# Reading a sulfur-carrier surface, one design at a time

The target is a MoaD/ThiS family protein from Alphaproteobacteria, a small fold whose relatives carry sulfur on a flexible tail ending in two glycines. The binder, a 69-residue minibinder of three helices, covers one patch of it: a greasy stretch of strand, a rim of charged residues, and the start of that tail.

Every structure here, and every verdict of tighter or weaker binding, was computed and has not been checked by measurement.

Target sequence: MLHIRYFASLRDQMGRTEESLETTASTPKALIAELQARDRQAELLGEPFVRIIINDEIAELESPLSPGDTVAFCPPFSGG

Starting binder sequence: SRAARRAAHARELRRQANQLLRDSERAGVDPARVKRLRKFVRGATTVENAGLALMMVRDTLARHRRAQQ

Predicted complex (target, then binder):
């Protein structure tokens, strides 16, 4: 079980603020691919400007995921 | 200069994030999570990362408050 959170404009683009997913994905890359297979709106999660956060730490597409982790997707900050 | 303006902007964003972390502590957000977010804010020296930190803390507090209603 992974806990997924969508931040800022991604909430509106995904149509939800969070979700839980039973998955065997062991990296954000695999997680994103699984989400994209289920939901066309998840195509934006594959964009290189999307930031990935695992348990409140900056992460990358190949970072390891463990059961119970929280994965947040964030757009780039646009304030300045 | 452009670099000076960006540095000042990042400092301002970190200041706002730290204020929301204090608000989060007072609101009863899980102390372990506040500690992790505080570490993230301390390391967020670019405008991009400071803005990310602010978004994360703001969202954390908002979700916590909704759960208390």

On the target, the greasy centre is formed by F7, I53, I58, C74 and F77. Around it sit the positive R5, R11 and R51 and the negative E18, D56 and E57. In the starting binder, helix 1 reached the tail through H9 and L13. Helix 2 set R33 and R36 against D56 and F40 against I53 and I58. Helix 3 ran along the centre with V47, L52, M55 and M56, and ended with R63 paired to E18.

## 1. R33→N + L37→N

Both residues sit on helix 2 and met D56 of the target, R33 through a salt bridge and L37 through side-chain packing. Adding R33→N + L37→N was predicted to make binding weaker, so the parent sequence stayed. The model gave no reliable placement for either asparagine. A likely factor is the lost positive charge opposite D56, though the pair cannot be separated.

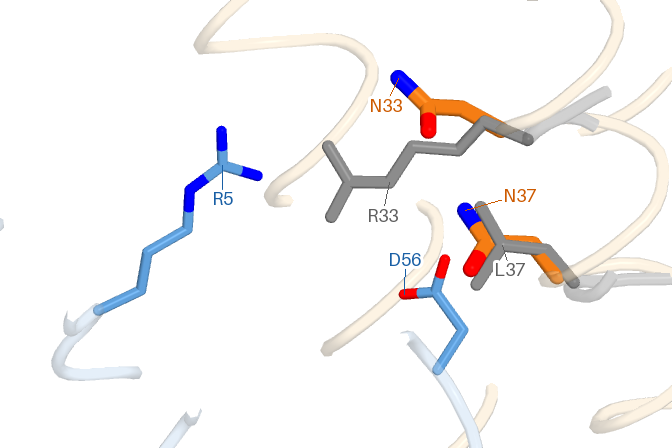
R33→N and L37→N near target residues R5 and D56, with the old side chains gray, the new ones orange and the target blue, the variant laid onto the earlier design's pose. The close-ups each come from a single predicted structure, whose polar contacts are dashed; the description keeps to bonds found in a majority of the models.

## 2. D59→A + R63→I

On helix 3, D59 lay against the target's F7. R63 did more: it formed a salt bridge with E18, hydrogen-bonded to the backbone of Y6 and T17, and tolerated the like charge of R5 nearby. Binding was predicted to be diminished by the two mutations, and the parent was kept. The new contacts could not be read with confidence. Isoleucine cannot replace arginine's charge pairing with E18, which probably mattered.

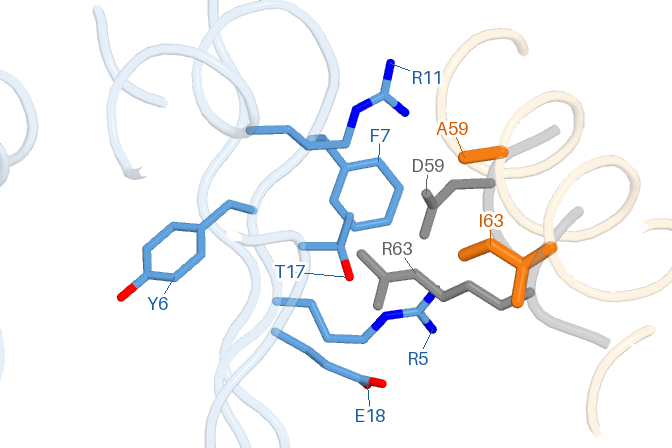
R63→I and D59→A, with target residues R5, Y6, F7, R11, T17 and E18.

## 3. R36→T + N49→Y

R36 on helix 2 made a salt bridge with D56, while N49 on helix 3 hydrogen-bonded to the target's R51. Judged against the parent, this design was expected to confer diminished binding, and it was not carried forward. Its interface was not modelled clearly enough to interpret. Threonine has no charge to offer D56, and tyrosine is much bulkier than asparagine; either could have contributed.

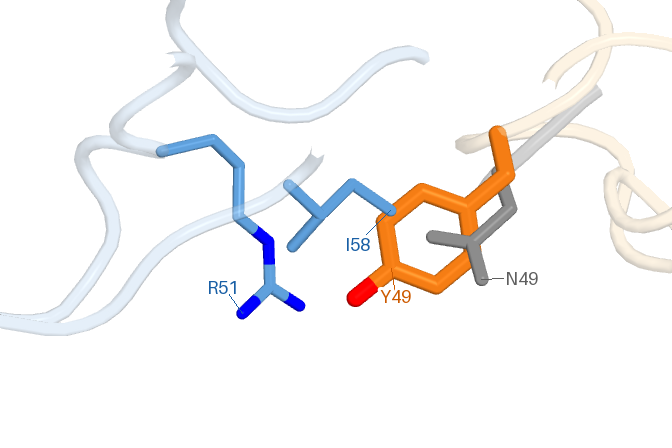
N49→Y, with target residues R51 and I58.

## 4. R36→M + L52→K

The same arginine was changed again, now alongside L52, a helix 3 leucine packed against R51, I53 and C74. Of the two, the predicted better binder was the parent, not the variant. No dependable contacts emerged for the new side chains. Lysine would put a positive charge beside the target's R51 and among greasy neighbours, a plausible cost.

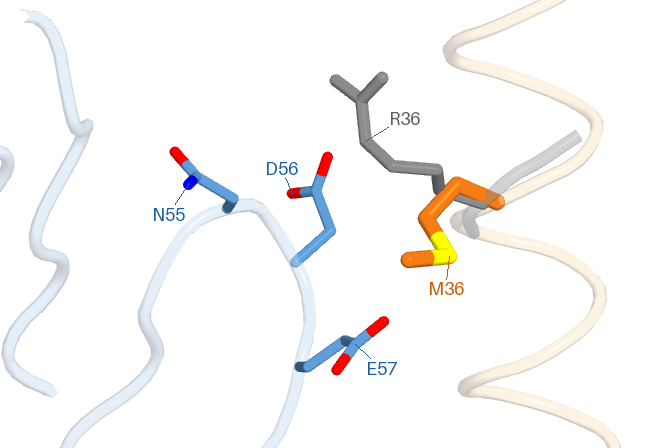
R36→M near target residues N55, D56 and E57, the variant laid onto the earlier design's pose.

## 5. R33→A + L52→Q

This design removed R33's charge, and with it the salt bridge to D56, and made L52 polar. Adding R33→A + L52→Q was predicted to make binding weaker, leaving the parent in place. The modelled pose was again too uncertain to show what replaced the old contacts. Both changes swap a suited side chain for one that matches its surroundings less well, so neither can be singled out.

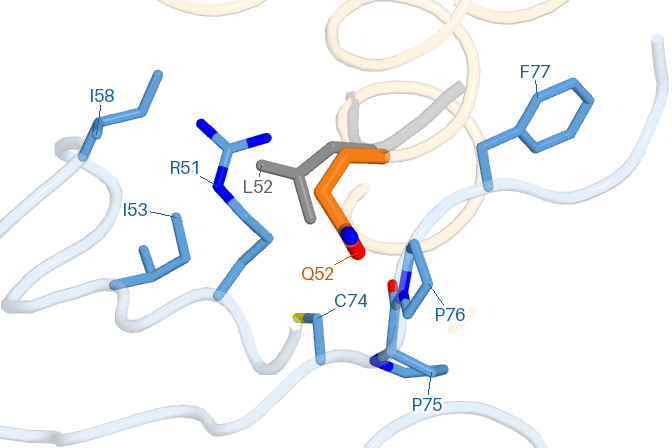
L52→Q near target residues R51, I53, I58, C74, P75, P76 and F77, the variant laid onto the earlier design's pose.

## 6. R36→P + F40→M

Here R36, paired with D56, became proline, and F40, one turn further along helix 2 and packed on I53 and I58, became methionine. Binding was predicted to be diminished, and the parent was retained. The model did not settle on a trustworthy interface. Proline generally disrupts helices, which may be reason enough.

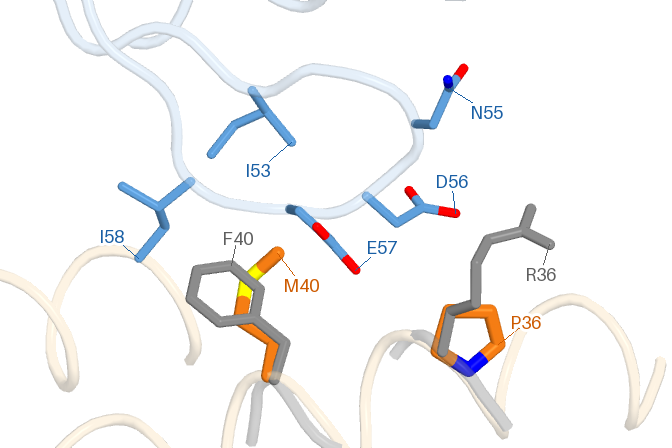
F40→M and R36→P, with target residues I53, N55, D56, E57 and I58.

## 7. H9→E + M56→V

H9 on helix 1 rested on G79 in the target's tail. M56 on helix 3 covered F7, I53 and D56. Judged against the parent, H9→E + M56→V was expected to confer improved binding, and both mutations were carried forward. Yet E9 only grazed G79 and G80, and V56 kept just its contact with F7. The contacts do not explain the gain.

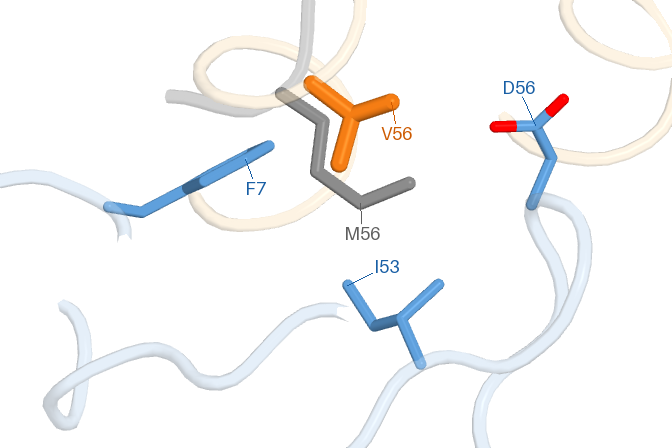
M56→V, with target residues F7, I53 and D56.

## 8. F40→L + A62→E

In the new parent, F40 packed on I53, D56 and I58, while A62 on helix 3 had no steady contact. Of the two, the variant was the predicted better binder, and it became the parent. L40 kept only I58, but E62 formed a salt bridge with the target's R11. That pairing of opposite charges may have helped, although the two mutations were not tested apart.

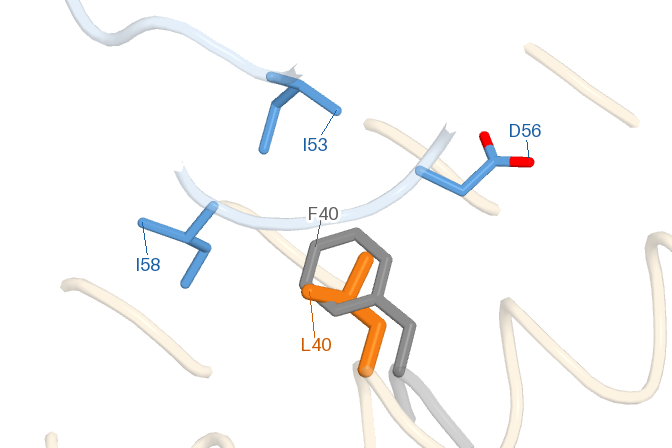
F40→L, with target residues I53, D56 and I58.

## 9. E9→R + L52→F

E9 still made only light contact with G79. L52 packed on R51, I53, I58 and C74. Adding E9→R + L52→F was predicted to make binding much weaker, and the parent stayed. No reliable new contacts could be assigned. Phenylalanine is greasy like leucine but larger, so the space at 52 may be limited; the charge reversal at 9 remains an alternative.

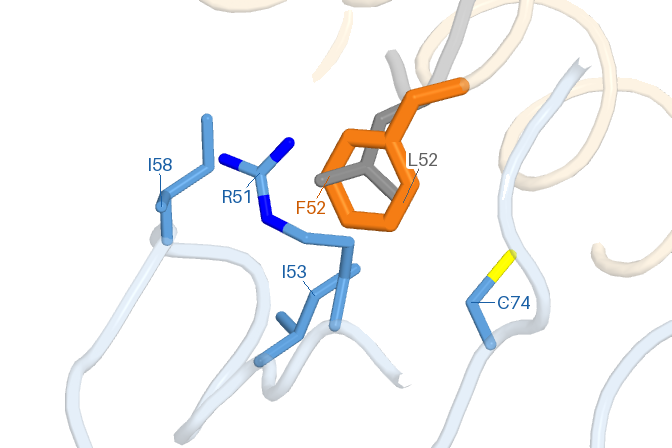
L52→F, with target residues R51, I53, I58 and C74.

## 10. L40→Y + M55→V

L40 packed on I58, and M55 on helix 3 lay against F7, C74 and P75. Binding was predicted to be greatly diminished by this pair, so neither mutation was kept. The interface could not be placed with confidence. Valine is shorter than methionine and may fill less of the space beside F7, but tyrosine's added bulk at 40 is equally suspect.

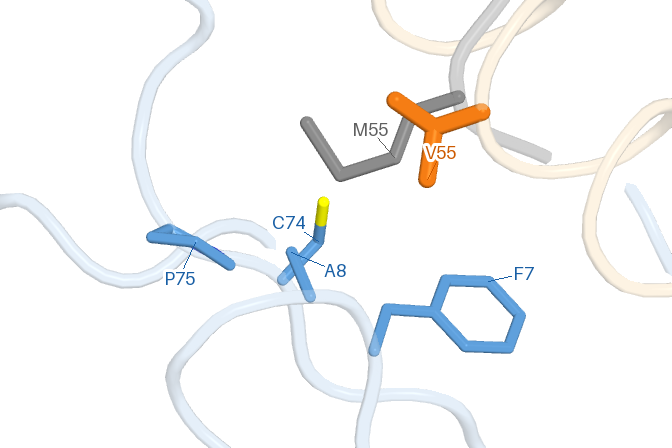
M55→V, with target residues F7, A8, C74 and P75.

## 11. L40→H + V47→A

L40 again held I58, and V47 on helix 3 packed on F77. Judged against the parent, the design was expected to confer far weaker binding, and the parent was unchanged. Its modelled contacts were too unsure to use. Histidine is a poorer greasy partner for I58 than leucine, and alanine offers F77 less surface than valine.

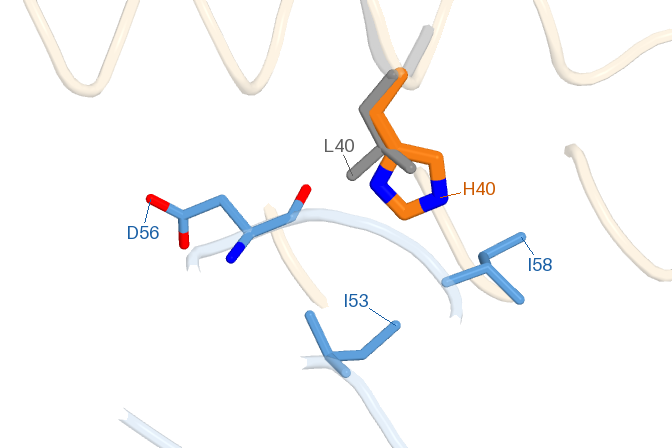
L40→H, with target residues I53, D56 and I58.

## 12. L40→M + V56→L

Both changes were greasy for greasy: L40 touched I58, and V56 touched F7 and I53. Of the two, the parent was predicted to be by far the better binder, and it was kept. This pose was readable. M40 still packed on I58, and L56 even added D56, but the neighbouring M55 lost its contact with F7. That loss hardly seems to account for so large a drop.

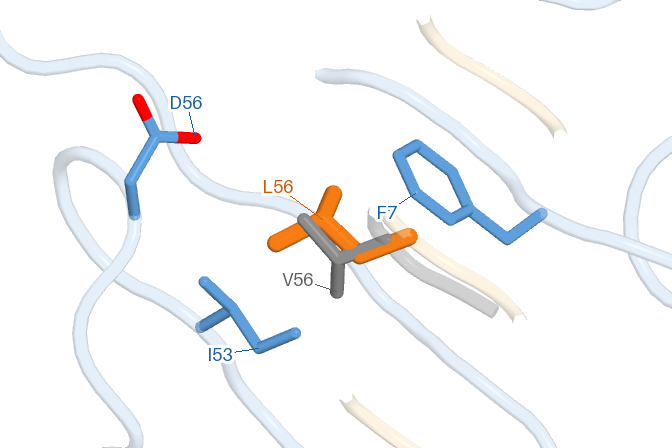
V56→L, with target residues F7, I53 and D56.

## 13. V56→I + E62→A

V56 packed on F7 and I53, and E62 held its salt bridge with R11. Adding V56→I + E62→A was predicted to make binding neither clearly tighter nor weaker, and the parent stayed. I56 kept the same two contacts, while A62 touched nothing steadily. The salt bridge may therefore be worth little here, unless isoleucine offset its loss.

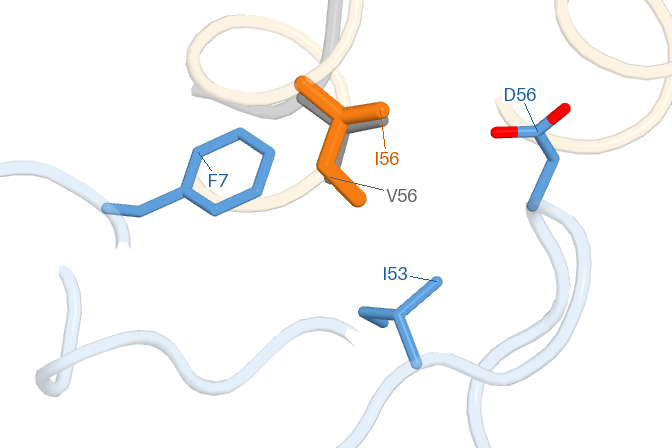
V56→I, with target residues F7, I53 and D56.

## 14. R33→K + V47→N

R33 packed on D56 and paired with its charge; V47 covered F77. Binding was predicted to be essentially unaffected by the two mutations, and they were not adopted. K33 preserved both contacts with D56, as another positive side chain might. N47 lost F77, but D59 gained a salt bridge with R11, which may have compensated, even with R66 now close to that same positive residue.

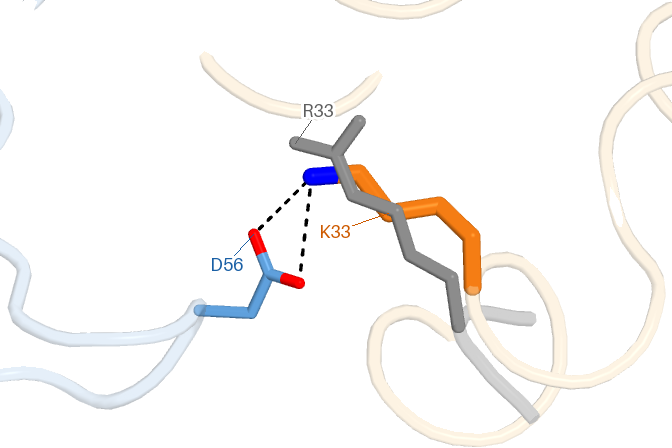
R33→K, with target residue D56.

## 15. V56→I + D59→M

V56 packed on F7 and I53, and D59 packed on F7. Judged against the parent, this design was expected to confer far weaker binding, so the parent was retained. Every one of those contacts survived in the model. What vanished was D59's negative charge, near the positive R5 and R11, and that is the likelier cause, since V56→I had appeared in a design predicted to be neutral.

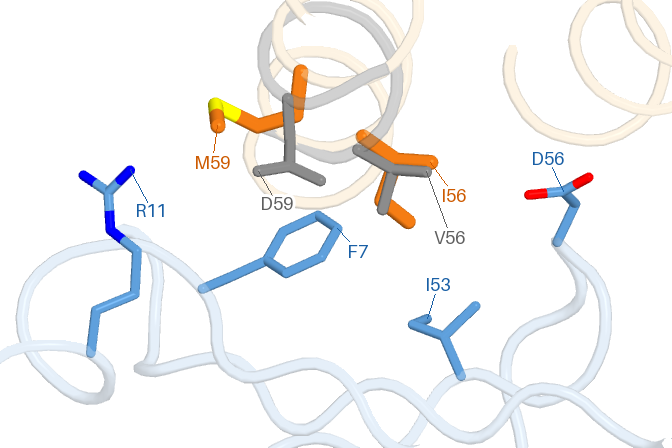
V56→I and D59→M, with target residues F7, R11, I53 and D56.

## 16. L40→N + G51→Y

L40 packed on I58, while G51 on helix 3 only brushed F77. Of the two, the variant was the predicted better binder, and both mutations were carried forward. N40 gave up I58 for a hydrogen bond to E57, and Y51 packed on C74 and F77. V56 gained D56, while N49 lost its hydrogen bond to R51. The broad aromatic ring at 51, where there had been no side chain, is a plausible source of the gain.

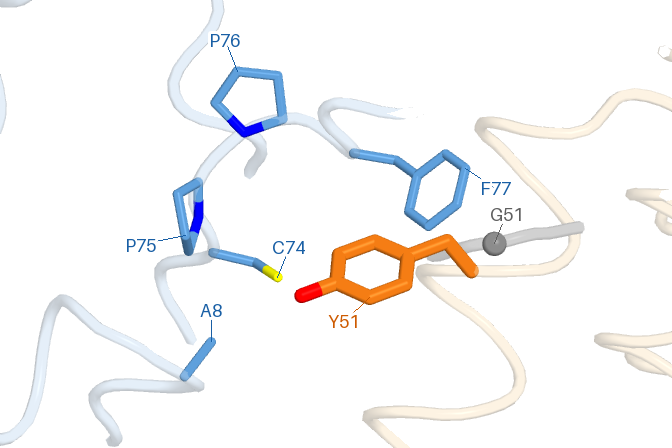
G51→Y, with target residues A8, C74, P75, P76 and F77.

## 17. N49→M + M55→I

N49 now packed on I58, and M55 on F7 and C74. Adding N49→M + M55→I was predicted to make binding much weaker, leaving the parent in place. Both new residues kept those contacts, but N40 exchanged its hydrogen bond with E57 for one to the backbone of D56. That shift alone does not clearly explain the size of the loss.

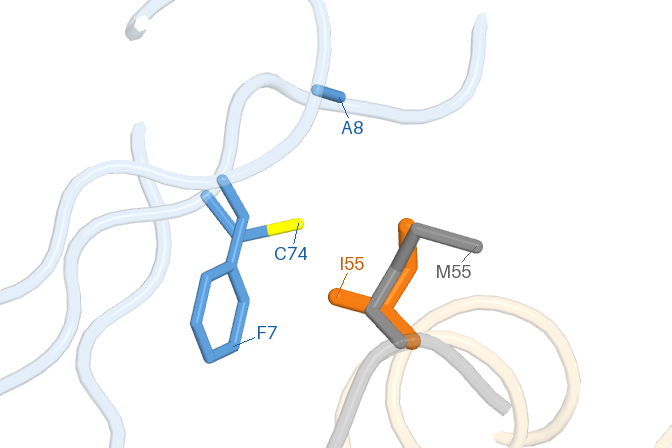
M55→I, with target residues F7, A8 and C74.

## The best design

The overall best was the design carrying L40→N + G51→Y. Relative to the start it holds H9→E, F40→N, G51→Y, M56→V and A62→E, and it was predicted to bind far more tightly.

Final binder sequence: SRAARRAAEARELRRQANQLLRDSERAGVDPARVKRLRKNVRGATTVENAYLALMVVRDTLERHRRAQQ

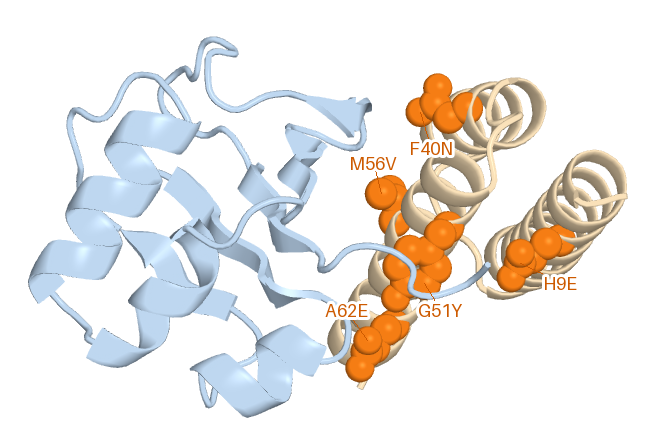
The whole final complex, with the target pale blue, the binder pale orange and the side chains that differ from the start shown as orange spheres.

## What this target wants from a binder

The predictions favor a greasy core on helix 3, facing F7, I53, I58, C74 and F77. Leucine suits position 52: lysine, glutamine and phenylalanine all appeared in weaker designs. Methionine suits 55, where valine and isoleucine came with large losses. Each of those changes had a partner, so the pattern is suggestive, not proven. Position 56 accepted valine or isoleucine, and 51 seems to reward a tyrosine that can cover C74 and F77. Position 47 looks more forgiving, since asparagine there came at no predicted cost.

Around that core, charge should be complementary. A positive residue at 33 suits D56, and lysine served as well as arginine. A negative one at 59 suits the neighbourhood of R5 and R11, and arginine at 63 suits E18. The acid at 62 looks optional. Keeping R36 is the cautious choice, because all three replacements came in weaker designs, although the final model shows no contact for it.

Position 40 resists a simple rule. Leucine and then asparagine came with gains, while methionine, tyrosine and histidine came with losses, always alongside another change. The predictions favor avoiding polar or oversized side chains at 52, uncharged ones at 33 and 59, and shorter greasy ones at 55.